Q: How can a small helical binder cover a site that mixes exposed hydrophobic side chains with charges of both signs? The target is a bacterial putative pre-16S rRNA nuclease.

Target sequence: MRRGVRLGVDVGRARIGVARCDPDGLLATPLETVPRDADGDAHLRLLVELAAELDAIEFVVGHPLNLQGLATPSTDDAVGVAEALAAAGGPPVRLVDERLTTVSAAKQFRATGRKASRNRHVIDQAAAVVLLQDALDRERSSGTAPGTPLSATPPSD

Starting minibinder: SRRRRRIRETIRTVERFLEQQREEVEEIIASTDDEEEKRIARSFYEALVLRLAAGMERLRAAA

Backbone model:
Amino acid sequence: MRRGVRLGVDVGRARIGVARCDPDGLLATPLETVPRDADGDAHLRLLVELAAELDAIEFVVGHPLNLQGLATPSTDDAVGVAEALAAAGGPPVRLVDERLTTVSAAKQFRATGRKASRNRHVIDQAAAVVLLQDALDRERSSGTAPGTPLSATPPSD
Amino acid sequence: SRRRRRIRETIRTVERFLEQQREEVEEIIASTDDEEEKRIARSFYEALVLRLAAGMERLRAAA
Repeated sequence: MRRGVRLGVDVGRARIGVARCDPDGLLATPLETVPRDADGDAHLRLLVELAAELDAIEFVVGHPLNLQGLATPSTDDAVGVAEALAAAGGPPVRLVDERLTTVSAAKQFRATGRKASRNRHVIDQAAAVVLLQDALDRERSSGTAPGTPLSATPPSD
Repeated sequence: SRRRRRIRETIRTVERFLEQQREEVEEIIASTDDEEEKRIARSFYEALVLRLAAGMERLRAAA
């Protein structure tokens, strides 16, 4: 099991849910809800700032796919954010498949559309907590971090 | 120690988070006639509790 703080990132249309873990990678906790910046990159800067403040070793970004494993508009949006984040100068980014039952349950719950909730930020962060905890548990049991690392655009050669 | 204090604070944060999620789930179940929406809310909470309880136990044992 690698040591260090990871940040779990669940990309939504209007808001990004963020979770963190302890340095030993045992438990995910809610951290922040970040509003999407439709006209710029303020959400990317805030994510990099959070990672720097916590000395995070990695972003774990949810990779939403439909049940057939095919991309949807939500997939393109999440991948786009993950790629931009990988280029933003913070720690490495890893895409983790959200089709697992635990992550799927959290995504379904968030999609119930409870807009009037007093604890909306807590609901928004729940998917990030679940995806991060699942990634930590899988790395602990297998010895290898799950998902696909994103490369920064390499220097041309 | 600072490490044990951080562990206790982390566990309290997760316990508060789970209490808040339970309240939201109960409100959804009470406010809807849609049986599928109730099923989704219950399934989510059960999965969340299962995963975080195990993580909290590991964190406690590491203290």

A: It must bury the greasy groups while leaving the charges a partner or access to water. All structures and binding effects discussed here are predicted by computation, and none is measured. Each variant is compared with the parent sequence, the best binder up to that point.

Q: What happens with p.Ile28Ala, p.Thr32Asp and p.Leu59Tyr?

A: They are expected to make little difference, so the parent sequence stays. In the binder's first helix, Ala28 keeps target Phe109 and adds Arg114, which binder loop residue 32 only grazes in either form. In the second helix, Tyr59 meets target Asp22, Leu26 and Leu27, as leucine does.

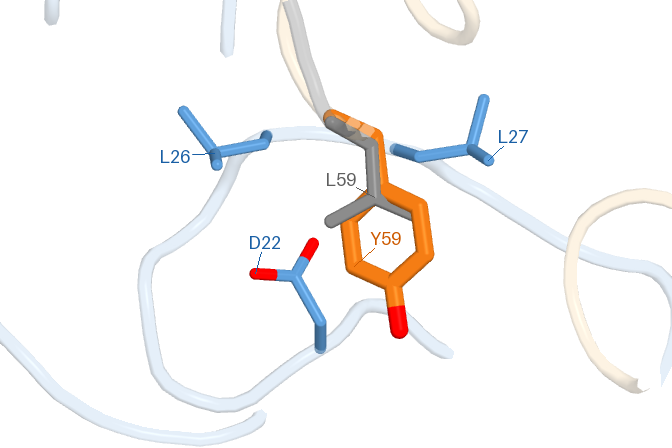
The p.Leu59Tyr substitution, with the old side chain gray, the new one orange, and target Asp22, Leu26 and Leu27 blue. Throughout, dashed lines are the polar contacts of just the one model drawn; the discussion ignores those that don't recur across predictions.

Q: And p.Val14Leu, p.Gln21Ile and p.Val25Phe?

A: This variant is expected to hurt. Leu14 still rests on target Leu27 and Thr29, but Ile21 cannot make glutamine's hydrogen bond to the backbone of target Val122. Phe25, though larger than valine, almost loses contact with target Phe109.

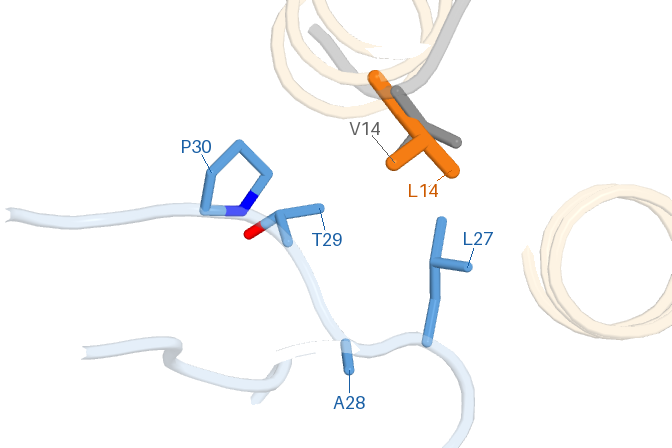
The p.Val14Leu substitution beside target Leu27, Ala28, Thr29 and Pro30.

Q: What about p.Glu37Trp, p.Ile40Tyr and p.Arg51Asn?

A: Together they are expected to hurt badly. Trp37 trades a salt bridge with target Arg114 for packing against Phe109 and Thr112. Tyr40 leaves target Gln108 for Ala105, and Asn51 removes a positive charge near target Asp134 and Asp137. Poorer charge matching may contribute.

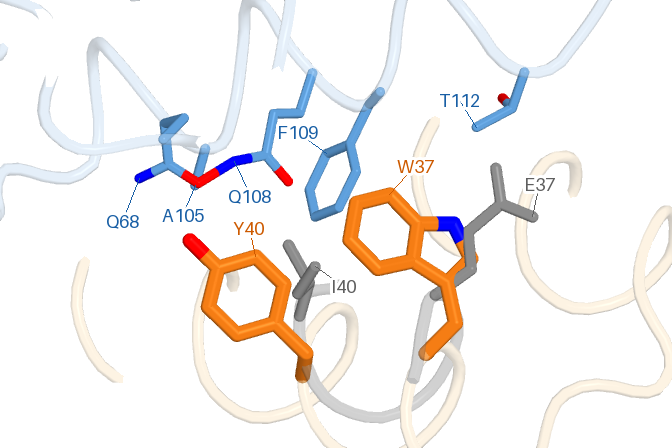
The p.Ile40Tyr and p.Glu37Trp substitutions near target Ala105, Gln108, Phe109 and Thr112, with the old binder overlaid on the new pose.

Q: How do p.Gln21Asn, p.Ile28Val and p.Ala47Val fare?

A: They are expected to help, and all three enter the parent sequence. Asn21 stays against target Val122 without the backbone hydrogen bond. Val28 touches target Arg114 as well as Phe109, and Val47 reaches target Ala105 as well as Thr102. Broader packing may outweigh the lost bond, though no substitution can be credited alone.

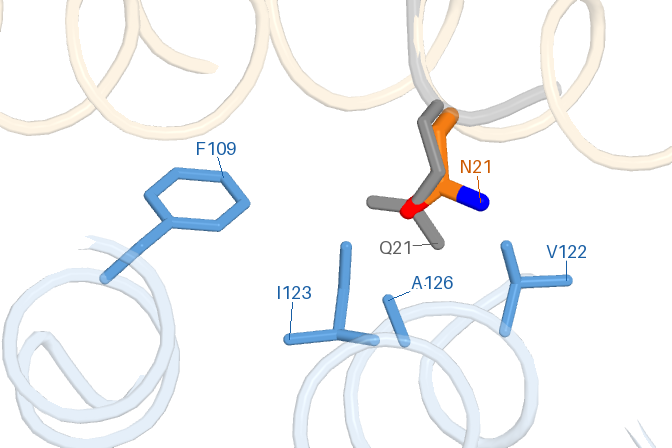
The p.Gln21Asn substitution with target Phe109, Val122, Ile123 and Ala126.

Q: What follows from p.Glu37Phe with p.Leu48Lys?

A: The pair is expected to hurt severely. Phe37 gives up the salt bridge to target Arg114 and lies on Phe109, which binder Val25 and Phe44 no longer cover. Lys48 brings a charge against target Ala126 and Val130, probably a costly place to shed water.

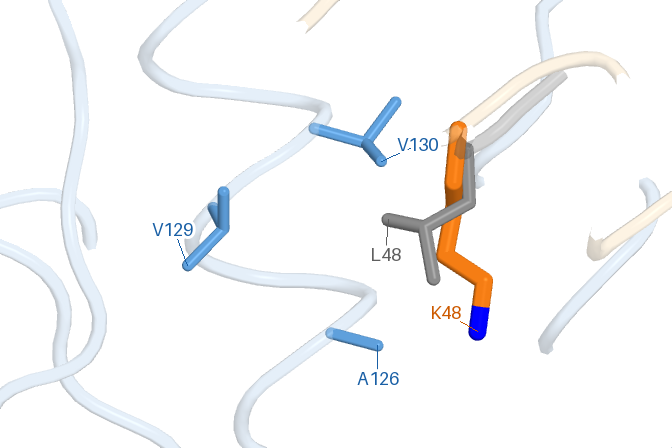
The p.Leu48Lys substitution beside target Ala126, Val129 and Val130.

Q: And p.Glu37Arg, p.Leu48Lys and p.Leu59Tyr?

A: These too are expected to hurt greatly. Arg37 meets target Thr112 instead of pairing with Arg114, and Lys48 again sits on nonpolar target Val130. Tyr59 extends from target Leu27 to Asp22 and Leu26 without rescuing the variant.

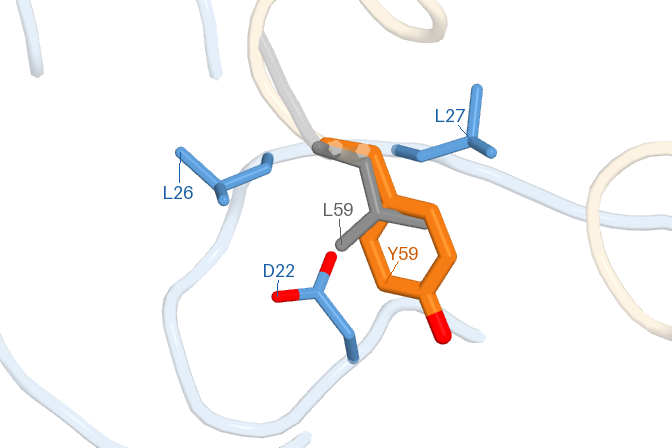
The p.Leu59Tyr substitution with target Asp22, Leu26 and Leu27.

Q: What about p.Glu24Leu, p.Glu37Arg and p.Leu59His?

A: The combination is expected to hurt. Leu24 gains target Phe109 but loses a hydrogen bond to Ser117. Arg37 swaps the salt bridge for a hydrogen bond to the backbone of target Thr112, and His59 adds target Asp22. The gains apparently fall short of the losses.

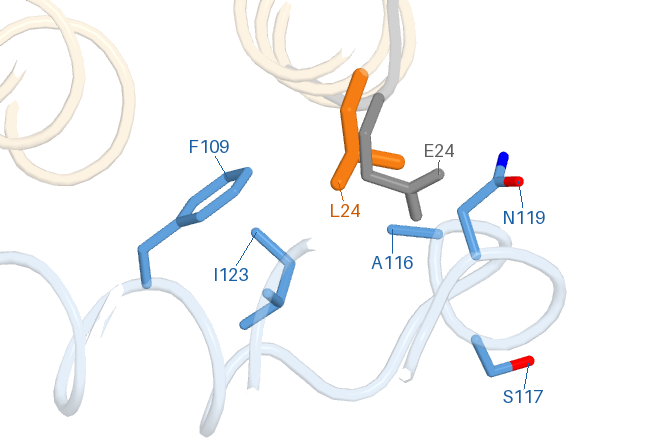
The p.Glu24Leu substitution among target Phe109, Ser117, Asn119 and Ile123.

Q: What do p.Phe44His and p.Arg51Lys do?

A: This pair is expected to help and is carried into the parent sequence. His44 keeps target Ala106 and Phe109 while releasing Ile123 and Ala126. Lys51 retains arginine's salt bridges to target Asp134 and Asp137, but not its hydrogen bond to Thr102. Those losses do not explain a gain, though new packing along the first helix might, including binder Thr13 on target Pro30.

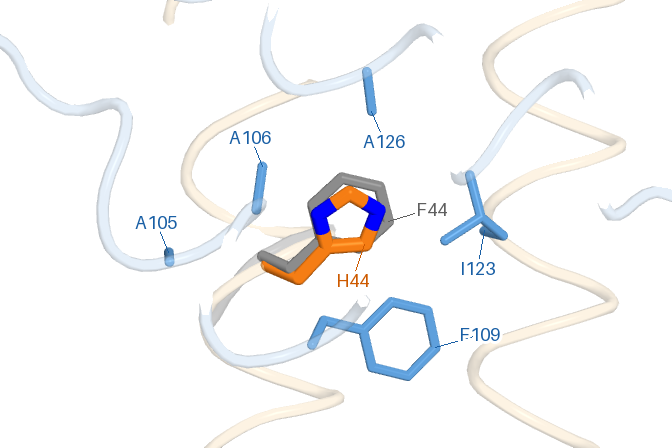
The p.Phe44His substitution among target Ala106, Phe109, Ile123 and Ala126.

Q: And p.Ala41Leu, p.Leu52Phe and p.Gly55Ile?

A: They are expected to hurt badly. In the parent sequence, Ala41 touches target Phe109, Leu52 touches target Val129, and Gly55 skims target Leu26, Leu27 and Gln133. Enlarging all three may crowd the interface, but the variant cannot be placed reliably, so its contacts are unknown.

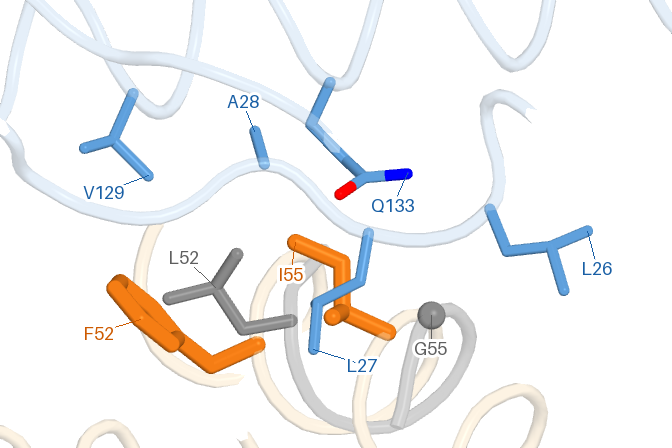
The p.Gly55Ile and p.Leu52Phe substitutions, overlaid on the earlier design's pose, near target Leu26, Leu27, Val129 and Gln133.

Q: How about p.Val14Lys with p.Asn21Val?

A: That is expected to hurt a great deal. Val21 keeps target Val122, while Lys14 keeps target Leu27 and Thr29 and adds a hydrogen bond to the Ala28 backbone. Binder Thr13, Phe17 and Gln20 each lose some packing, which suggests a less well seated first helix.

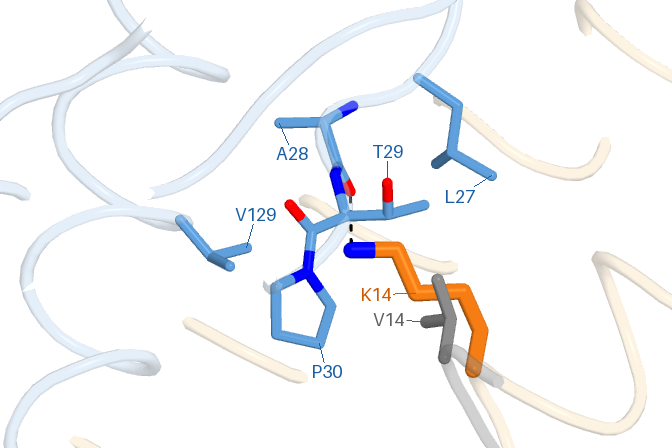
The p.Val14Lys substitution beside target Leu27, Ala28, Thr29 and Pro30.

Q: What happens with p.Val28Tyr, p.Ala41Tyr and p.Lys51His?

A: The trio is expected to hurt severely, and the binder shifts. Both tyrosines leave target Phe109, Tyr28 for target Ser117 and Asn119, and Tyr41 for target Arg120 and Ile123. His51 abandons the target's aspartates for its Leu27, Ala28, Val129 and Gln133. The large rings may not fit the original arrangement.

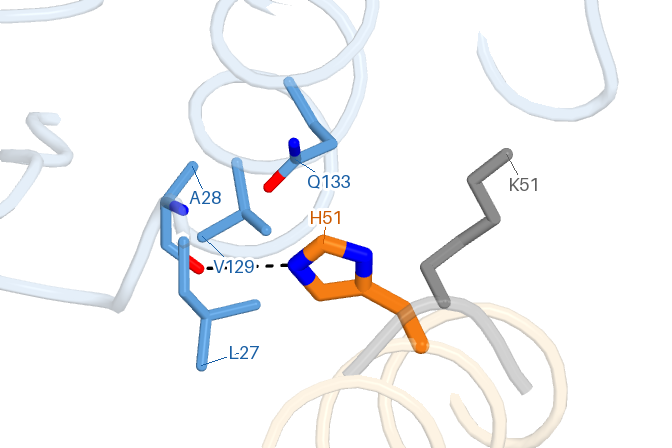
The p.Lys51His substitution near target Leu27, Ala28, Val129 and Gln133, with the old binder overlaid on the new pose.

Q: And p.Glu24Ile, p.Ile40Val and p.Arg58Ala?

A: The expected effect is about neutral, and the parent sequence stands. Ile24 loses hydrogen bonds to target Ser117 and Asn119 but adds packing on Val122. Val40 keeps target Gln108 and Phe109. Ala58 drops both a salt bridge to target Asp137 and a like-charge approach to Arg140, which may offset each other.

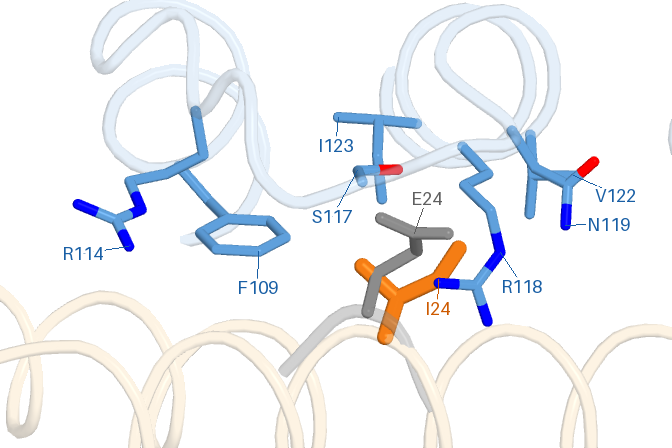
The p.Glu24Ile substitution among target Phe109, Ser117, Asn119, Val122 and Ile123.

Q: What of p.Glu24Ala, p.Val28Tyr and p.Leu52Tyr?

A: This variant is expected to hurt greatly. Ala24 loses glutamate's hydrogen bonds and its contact with target Phe109. Tyr28 adds target Thr112, and Tyr52 reaches target Leu27 and the Ala28 backbone. Binder Val14 and Met56 lose contacts on that same stretch, perhaps displaced by the ring.

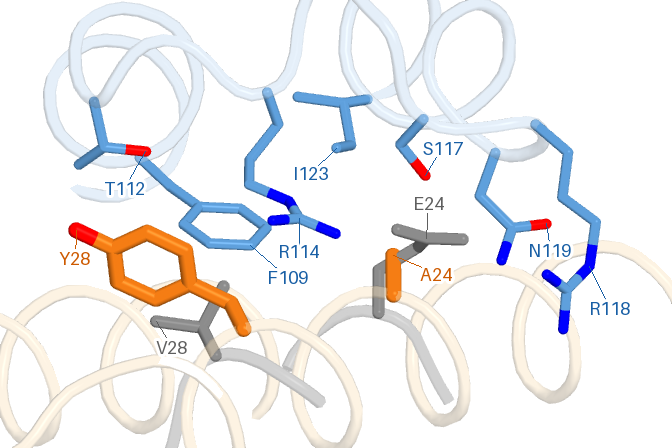
The p.Glu24Ala and p.Val28Tyr substitutions near target Phe109, Thr112, Arg114, Ser117 and Asn119.

Q: How do p.His44Leu, p.Leu52Thr and p.Gly55Val fare?

A: They are expected to hurt badly. Leu44 exchanges target Phe109 for Ile123, and the shorter Thr52 scarcely reaches target Val129. Val55 meets target Leu27 and Gln133, where glycine may allow a closer approach.

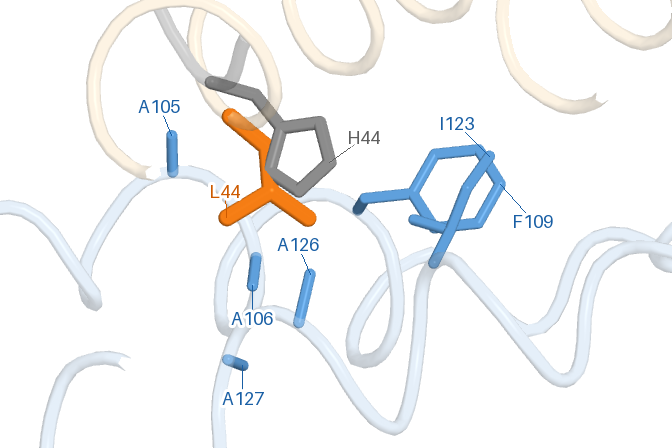
The p.His44Leu substitution among target Ala106, Phe109, Ile123 and Ala126.

Q: And p.Ile40Val with p.Leu52Arg?

A: Together they are expected to hurt severely. Val40 preserves isoleucine's contacts, while Arg52 keeps target Val129, adds Leu27 and hydrogen-bonds to Gln133. Since Val40 also appears in a neutral variant, the likelier cause is arginine's charge in mostly nonpolar surroundings.

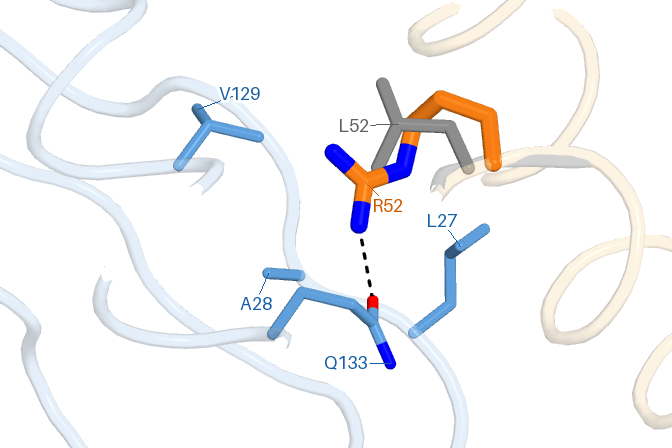
The p.Leu52Arg substitution beside target Leu27, Ala28, Val129 and Gln133.

Q: What about p.Glu24Ala, p.Ser43Asn and p.Lys51Gln?

A: This set is expected to hurt. Ala24 retains only target Ile123, and binder residue 43 just brushes target Ala105 either way. Gln51 lies against target Thr102, Val130 and Gln133, but a neutral amide cannot replace lysine's salt bridges.

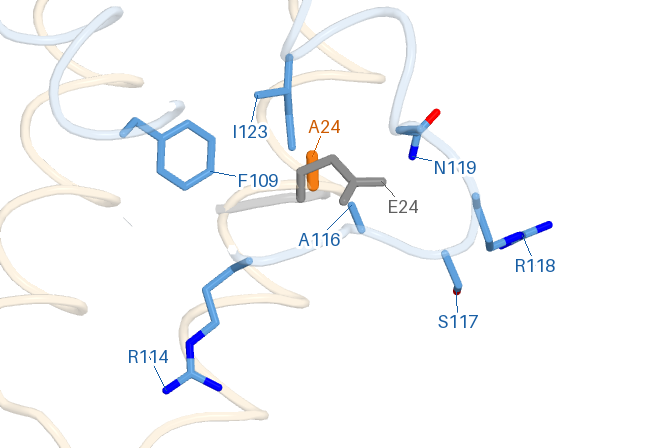
The p.Glu24Ala substitution among target Phe109, Ser117, Asn119 and Ile123.

Q: And p.Glu37Phe with p.Leu52Tyr?

A: The pair is expected to hurt greatly. Phe37 settles on target Thr112, which Glu37 only grazes in this parent sequence, so no lost salt bridge explains the result. Tyr52 again reaches target Leu27 and the Ala28 backbone, possibly unseating its neighbours: binder Val14 loses target Thr29, and binder Leu59 loses target Leu27.

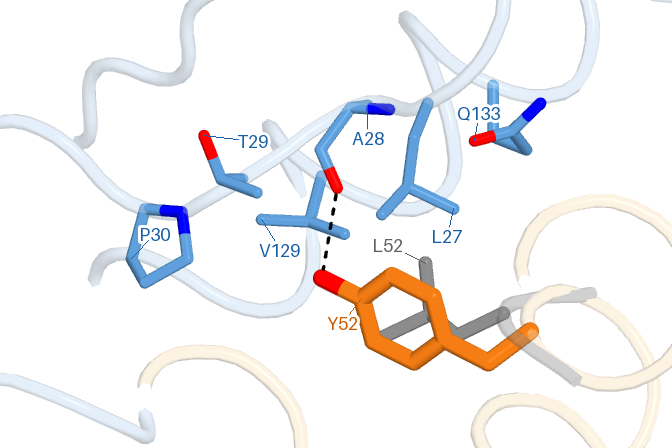
The p.Leu52Tyr substitution beside target Leu27, Ala28, Thr29 and Val129.

Q: Which design comes out best overall?

A: The one carrying p.Gln21Asn, p.Ile28Val, p.Phe44His, p.Ala47Val and p.Arg51Lys. It is predicted to be far better than the start, with a confidently modelled interface.

Final sequence: SRRRRRIRETIRTVERFLEQNREEVEEVIASTDDEEEKRIARSHYEVLVLKLAAGMERLRAAA

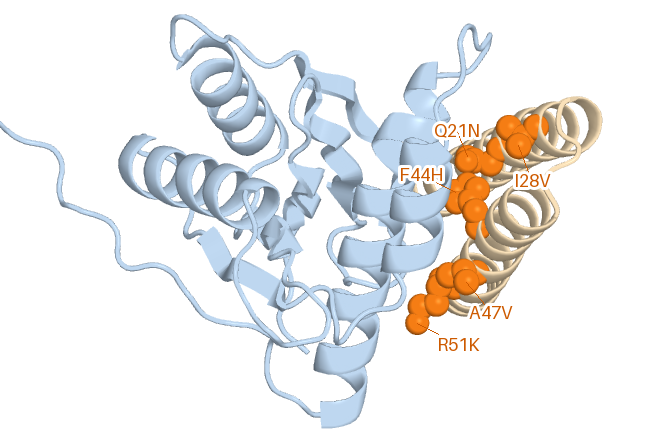
The final complex, with the target pale blue, the binder pale orange, and side chains that differ from the start as orange spheres.

Q: What does this target want from a binder?

A: The predictions favor compact side chains around target Phe109, supplied by binder Val25, Val28, Ile40 and Ala41 alongside His44, with Val47 on target Ala105. Binder Phe17 spans target Pro30, Val122, Ala126 and Val129, with binder Asn21 also on Val122. Aliphatic binder Val14, Leu52, Met56 and Leu59 cover the patch around target Leu27 and Val129. A positive residue at binder position 51 suits target Asp134 and Asp137, whereas the polar contacts of binder Glu24 and Arg58 appear negotiable.

The predictions disfavor variants that enlarge binder positions 14, 41 or 55, put tyrosine at 28 or lysine at 48, neutralize 51, or replace Glu37 or Leu52. These substitutions all come in combinations, so each warning is an inference. Overall, the predictions favor a close fit and matched charges over added bulk.